# Mutational analysis of a nanobody designed against an AMP-activated protein kinase glycogen-binding domain-containing protein

The target was an AMP-activated protein kinase glycogen-binding domain-containing protein.

Target sequence: MDKTNKQKNKRRKITFTLEDIEAKEVHLVGNFNDWNVGAHPMKNVGNGKWRKQLALPTGKYEYKFMVDGYWMVDPANEQTCPNCFGTYNSIVSLIV

Starting nanobody (VHH), numbered sequentially along the chain: EVQLVESGGGLVQPGGSLRLSCAASGRLSSNYVVGWFRQAPGQEREFVALILWGVSATDYSDSAKGRFTISRDNAKNTVYLQMNSLKPEDTGVYFCAAGELSSRRYTYWGQGTQVTVSS

The predicted pose of the binder on its target:
Amino acid sequence: MDKTNKQKNKRRKITFTLEDIEAKEVHLVGNFNDWNVGAHPMKNVGNGKWRKQLALPTGKYEYKFMVDGYWMVDPANEQTCPNCFGTYNSIVSLIV
Amino acid sequence: EVQLVESGGGLVQPGGSLRLSCAASGRLSSNYVVGWFRQAPGQEREFVALILWGVSATDYSDSAKGRFTISRDNAKNTVYLQMNSLKPEDTGVYFCAAGELSSRRYTYWGQGTQVTVSS
Repeated sequence: MDKTNKQKNKRRKITFTLEDIEAKEVHLVGNFNDWNVGAHPMKNVGNGKWRKQLALPTGKYEYKFMVDGYWMVDPANEQTCPNCFGTYNSIVSLIV
Repeated sequence: EVQLVESGGGLVQPGGSLRLSCAASGRLSSNYVVGWFRQAPGQEREFVALILWGVSATDYSDSAKGRFTISRDNAKNTVYLQMNSLKPEDTGVYFCAAGELSSRRYTYWGQGTQVTVSS
């Protein structure tokens, strides 16, 4: 396995953060958890801030937040793409 | 297999209200997304609202926010679209669609119901 393939397959830690959100619950949902709404509850770290850290291989990932029953894109991330349900997903690229 | 039947369309004056119903004839699992779309003559079909069946998680188009409310009635296996403050630009055929979130597509579509907003 050459150096480029080994680095591409290595998992990287990424932290998802949602700020200024007063909510009872926030979930991170995306292709990394097969769009399972229950798989990644986010931690309330106070002052309207929510966090979830994942270890993921390099690649492109699509995601959204679900905030007290409302879907939203990541407001701190300008990159979005359309989805098949008529709305948008946030995207993040994890590179070396 | 799921069949969807829309109802509740009609003629209404600007500023008026209508409630559309989307009755499902098959089981909707908790991971089903049910959406409303609309299409005016000569226009592409556009997204209006969606709800994730199991947890009632919703999203809306910009034109629907604040005026339309999507909801579900588990006992009747039905999704509703409450449309308030209707405008002429809301005129069109409204379609209900359903599909599993994990399949990332709407698999089933209804036949549509006409909504006309005019004096």

All structures and binding effects described here came from computation, not from experiment.

Round 1. With T58D, the binder was predicted to bind the target less readily than the starting design, which served as the first baseline. Binder Thr58, in CDR2, had formed backbone-to-backbone hydrogen bonds with target Gly69 and Trp71, much as neighboring strands pair in a sheet. The variant gave no reliable model of the complex, so its contacts could not be assessed. Aspartate favors extended backbone conformations less than threonine does and is costly to shield from water, and either property may have disturbed the pairing. Thr58 was retained.

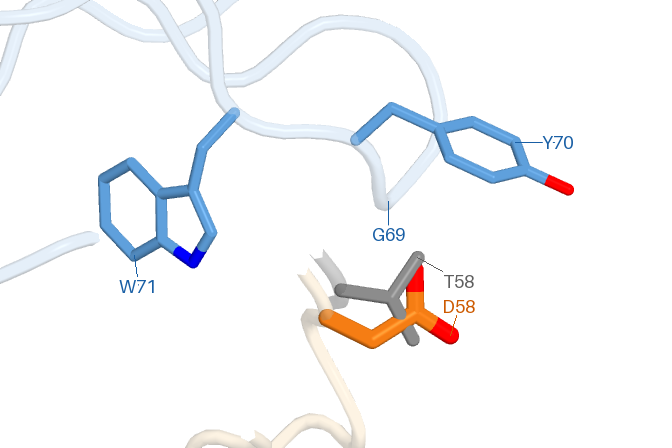
Close-up of T58D with target Gly69, Tyr70 and Trp71, showing the old side chain in gray, the new one in orange and target residues in blue. Only one of the repeated predictions is pictured each time, with dashes for its possible hydrogen bonds; the description keeps to bonds found in a majority of the models.

Round 2. In terms of predicted binding, the L50Y variant was severely impaired. Binder Leu50, also in CDR2, had rested against Phe85, an aromatic residue in a target loop. The tyrosine variant could not be placed on the target with confidence. A rigid ring bearing a hydroxyl may have been harder to accommodate than leucine, although no specific clash could be established. The mutation was discarded.

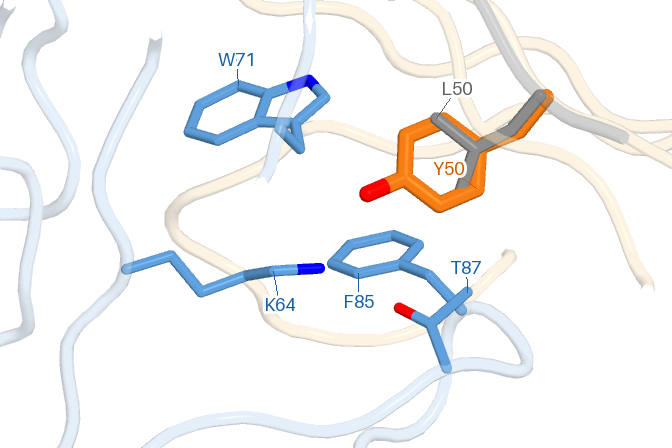
Close-up of L50Y with target Lys64, Trp71, Phe85 and Thr87.

Round 3. All told, the L50F variant was expected to bind the target much more weakly. Again, no dependable bound arrangement emerged to compare with the contact between binder Leu50 and target Phe85. Because phenylalanine lacks the hydroxyl of tyrosine, that group alone was unlikely to explain the preceding result. The size or shape of the ring seemed a more plausible difficulty, and the baseline was unchanged.

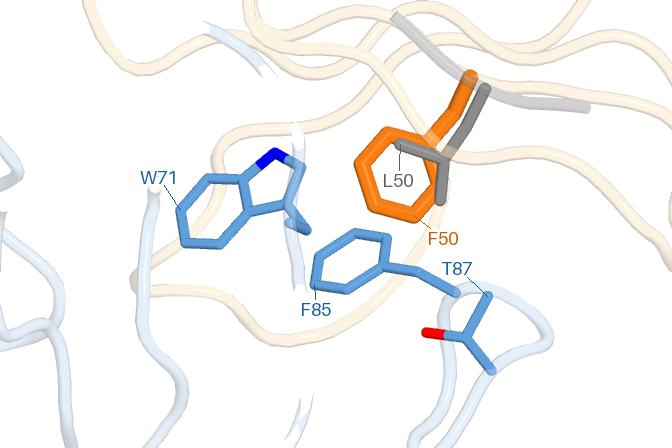
Close-up of L50F with target Trp71, Phe85 and Thr87.

Round 4. According to the calculations, T58L appeared to be neutral for binding. Binder Leu58 preserved the main-chain hydrogen bonds to target Gly69 and Trp71 and added a side-chain contact with target Tyr70. Elsewhere, however, binder Leu50 lost its contact with target Phe85, and binder Ala57 no longer lay against target Gly69. The added nonpolar contact may have been offset by small shifts nearby. The mutation was not carried forward.

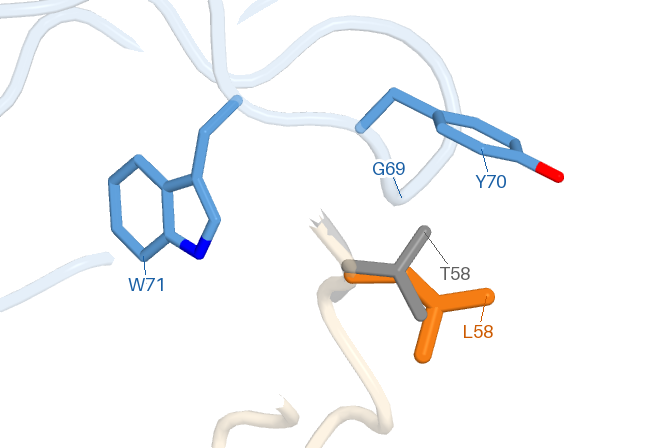
Close-up of T58L with target Gly69, Tyr70 and Trp71.

Round 5. A57W was evaluated for its effect on binding, and the prediction was strongly unfavorable. Binder Ala57, in CDR2, had been nestled against target Met66, Gly69 and Trp71, immediately beside the paired backbone segment. With tryptophan, the position of the binder on the target became uncertain. A site suited to a methyl group probably could not admit an indole ring without pushing the chains apart. Ala57 was kept.

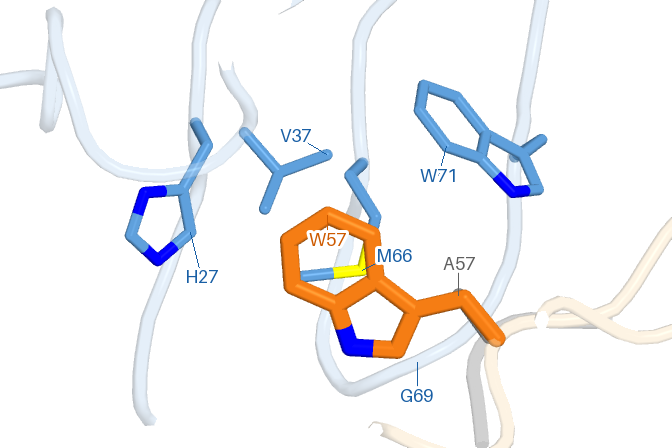
Close-up of A57W with target His27, Val37, Met66, Gly69 and Trp71.

Round 6. Carrying A57G, the binder was predicted to bind far less readily. This variant also yielded no trustworthy complex. Glycine removed the methyl group available to target Met66, Gly69 and Trp71, and may also have made the CDR2 backbone more flexible. Together with round 5, the result suggested that binder position 57 needed a side chain, but a small one. The mutation was rejected.

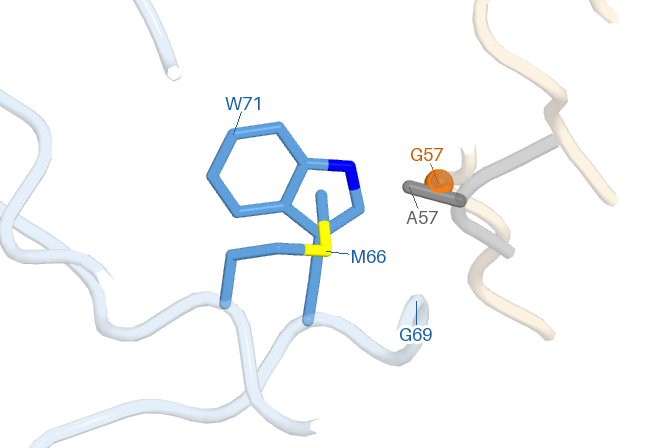
Close-up of A57G with target Met66, Gly69 and Trp71.

Round 7. Modelled binding of the R104Q variant was greatly improved. Binder Arg104, in CDR3, had lain against Trp35 in a target loop, and Gln104 did the same. The only other contact change was the loss of packing between binder Leu50 and target Phe85, so the contacts did not explain the gain. The target sequence is rich in lysine and arginine, and removing a positive charge may have reduced repulsion while preserving the Trp35 contact. The R104Q variant became the baseline.

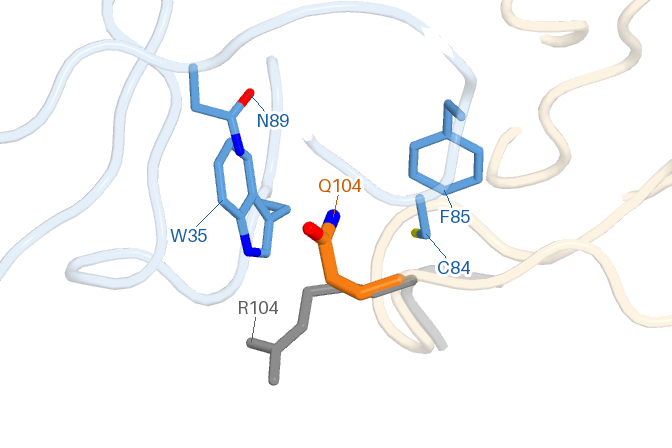
Close-up of R104Q with target Trp35, Cys84, Phe85 and Asn89.

Round 8. Overall, the T58V variant was computed to bind more strongly than the new baseline. Binder Val58 maintained the backbone hydrogen bonds to target Gly69 and Trp71 and gained a contact with target Tyr70. Unlike the leucine in round 4, it did so without losses elsewhere. Valine has nearly the shape of threonine, with a methyl in place of the hydroxyl, so it probably preserved the extended backbone while offering the aromatic ring a more nonpolar surface. The baseline became T58V+R104Q.

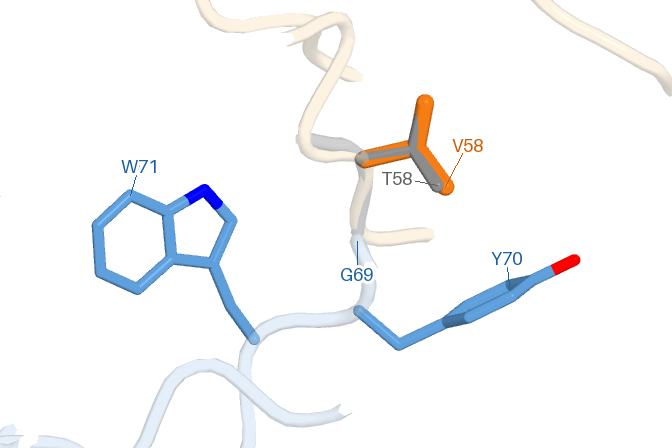
Close-up of T58V with target Gly69, Tyr70 and Trp71.

Round 9. In the models, V34I appeared to have essentially no effect on binding. Neither valine nor isoleucine at this CDR1 position made a persistent contact with the target. The result was consistent with a conservative exchange between two branched, nonpolar residues away from the contact surface. The baseline kept Val34.

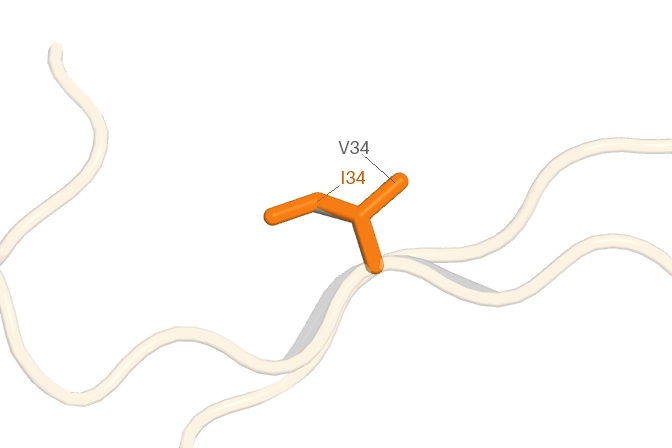
Close-up of V34I, with no target residue near enough to be drawn.

Round 10. When Y106W was assessed, the predicted effect on binding was highly unfavorable. Binder Tyr106, in CDR3, had packed against target Phe85 and hydrogen-bonded to its backbone. Trp106 still touched Phe85, but its hydrogen bond went to the backbone of target Cys84, and binder Asp59 lost its contact with target Thr87. The larger ring, with its donor in a different place, may have shifted the way the binder sat against this loop. Tyr106 was retained.

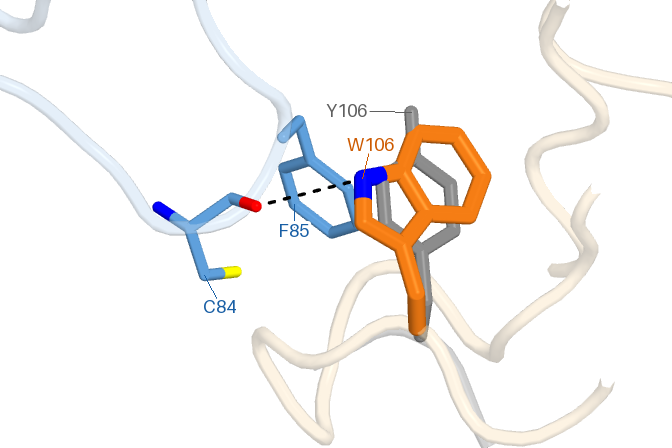
Close-up of Y106W with target Cys84 and Phe85.

Round 11. With L50Y introduced into the T58V+R104Q baseline, the binder was expected to bind less readily. In this background, binder Leu50 only grazed target Trp71, Phe85 and Thr87. Tyr50 packed against these same residues and formed a hydrogen bond with target Lys64, so the poorer outcome was not evident from the contacts. The ring may have crowded the site or altered the surroundings of Lys64, which formed a salt bridge with binder Asp59. The mutation was again discarded.

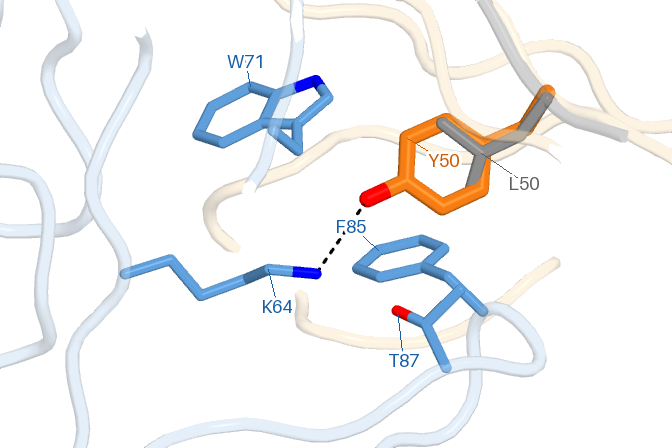
Close-up of L50Y with target Lys64, Trp71, Phe85 and Thr87.

Round 12. As for predicted binding, the V58Y variant was markedly impaired. Binder Tyr58 reproduced the contacts of valine, pairing with the backbone of target Gly69 and Trp71 and lying against target Tyr70. However, the neighboring binder residue, Ala57, lost a backbone hydrogen bond to Trp71. Accommodating the ring may have distorted this segment of CDR2. Across the residues tried at position 58, a compact, uncharged side chain branched close to the backbone seemed to fit best, and Val58 was kept.

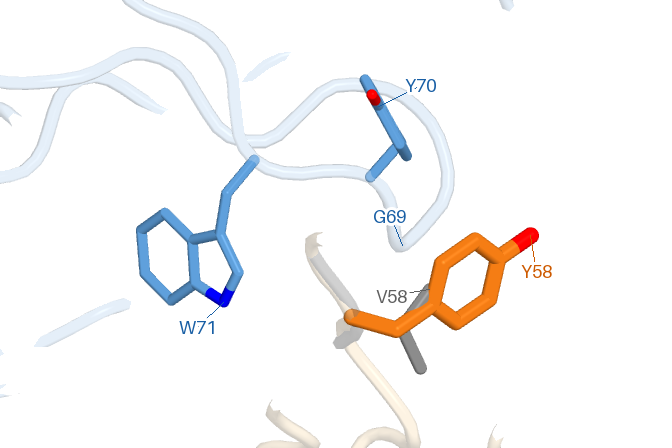
Close-up of V58Y with target Gly69, Tyr70 and Trp71.

Round 13. On the whole, the L50Q variant was predicted to bind much more weakly. Whereas binder Leu50 had lightly touched target Trp71, Phe85 and Thr87, the glutamine variant had no well-defined placement on the target. Glutamine is not much larger than leucine, so bulk alone was an unlikely explanation. A polar amide may have been poorly suited to these largely nonpolar surroundings. The baseline was unchanged.

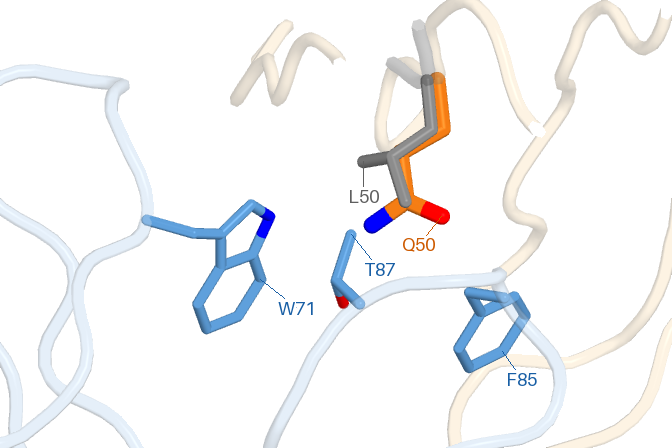
Close-up of L50Q with target Trp71, Phe85 and Thr87.

Round 14. By computation, G99A appeared to compromise binding severely. Binder Gly99, in CDR3, had made only marginal contact with target Phe85, as did Ala99. The differences lay elsewhere: binder Tyr106 gained a contact with target Cys84, while binder Asp59 lost its contact with target Thr87, as it had in round 10. The added methyl group may have altered the CDR3 conformation and thereby the seating of the binder, although these modest changes did not clearly account for so large an effect. Gly99 was retained.

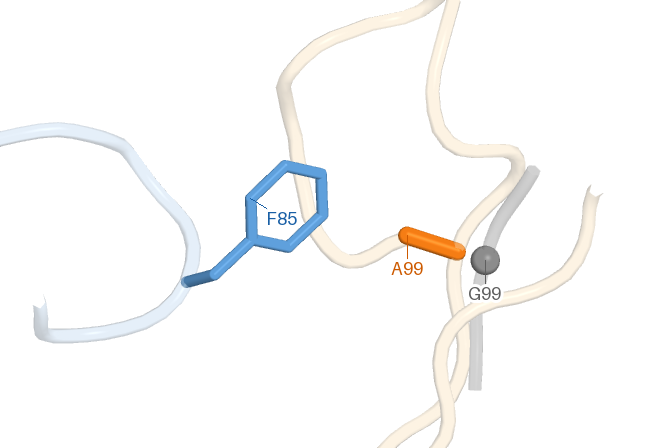
Close-up of G99A with target Phe85.

Round 15. S30D+Y32D+V34I was evaluated for its effect on binding, and the prediction was favorable. None of these CDR1 positions contacted the target consistently, either before or after mutation, so direct contacts offered no explanation. V34I alone had been neutral in round 9, which pointed toward the aspartates, but neither was tested separately and a combined effect with Ile34 remained possible. Added negative charge may have complemented the basic target at a distance, in keeping with the interpretation of R104Q. All three mutations entered the baseline.

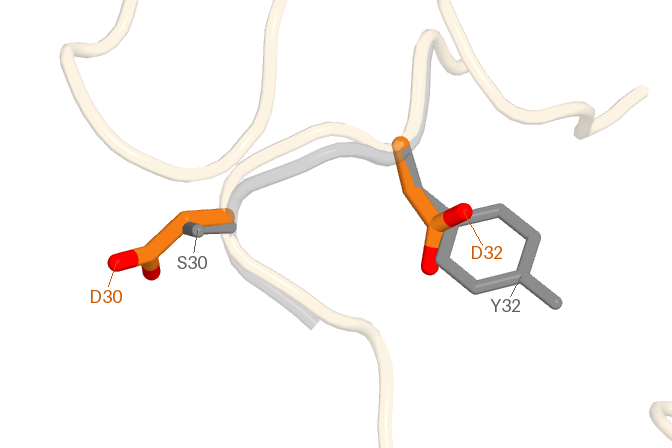
Close-up of S30D and Y32D, with no target residue near enough to be drawn.

Round 16. Bearing L50S, the binder was modelled as binding far less readily. Binder Ser50 did not sustain even the light contacts of leucine with target Trp71, Phe85 and Thr87. In addition, binder framework residue Phe37 lost contact with target Gly86, binder Leu52 no longer packed against target Trp71, and the backbone hydrogen bond from binder Ala57 to Trp71 disappeared. Leucine therefore seemed to act as a nonpolar spacer that supported its neighbors, a role that larger, smaller and more polar residues all filled less well. The mutation was not adopted.

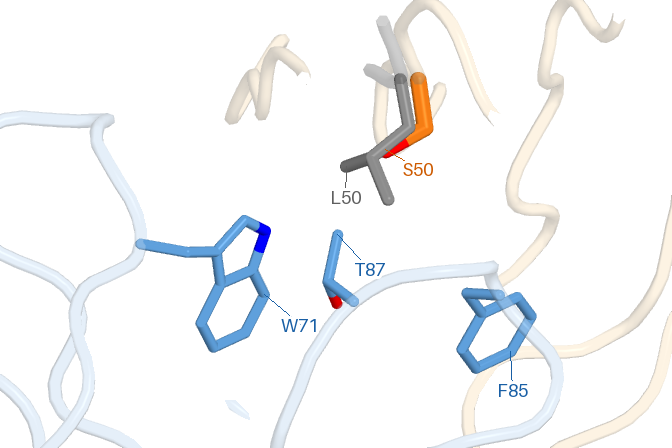
Close-up of L50S with target Trp71, Phe85 and Thr87.

The best design overall was the baseline established in round 15, carrying S30D+Y32D+V34I+T58V+R104Q. It was predicted to bind far better than the starting design, and its interface was modelled with confidence.

Final sequence: EVQLVESGGGLVQPGGSLRLSCAASGRLSDNDVIGWFRQAPGQEREFVALILWGVSAVDYSDSAKGRFTISRDNAKNTVYLQMNSLKPEDTGVYFCAAGELSSQRYTYWGQGTQVTVSS

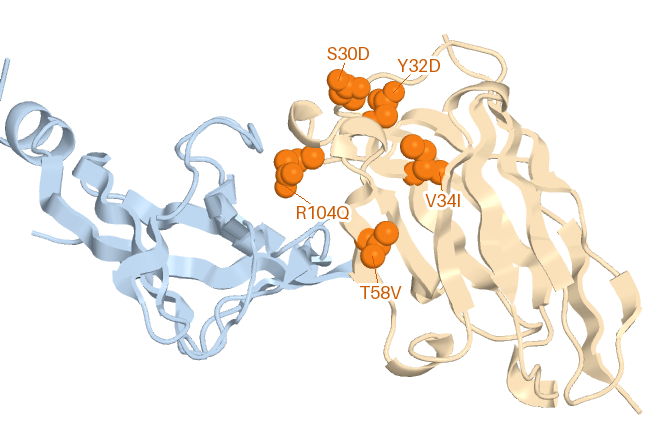
The whole final complex, with the target in pale blue, the binder in pale orange and the side chains that differ from the starting design as orange spheres.

Taken together, the predictions favored a binder that paired its CDR2 backbone with target Gly69 and Trp71. This segment did best with a small alanine at position 57, against target Met66, Gly69 and Trp71, and a compact, nonpolar valine at position 58, against target Tyr70. Binder Leu52 and Val55 supplied further nonpolar contacts with target Trp71 and Met66, respectively, and binder Asp59 formed a salt bridge with target Lys64, although these positions were not varied.

At the target loops, the models favored binder Tyr106, which packed against target Cys84 and Phe85 and hydrogen-bonded to the Phe85 backbone, and a neutral glutamine over arginine at position 104, beside target Trp35. Among the untested positions, binder Val33 touched target Phe85, binder Leu101 bridged target Trp35, Trp71 and Phe85, and framework residues Phe37 and Phe47 covered target Gly86, with Phe47 also reaching Thr87. Leu50 and Gly99 of the binder were best left in place despite their slight direct contact.

The predictions disfavored new or larger aromatic rings at binder positions 50, 57, 58 and 106, polar residues at 50, glycine at 57, aspartate at 58 and even a methyl group at 99. More tentatively, they favored a less positively charged binder, with any added acidic residues placed outside the contact surface.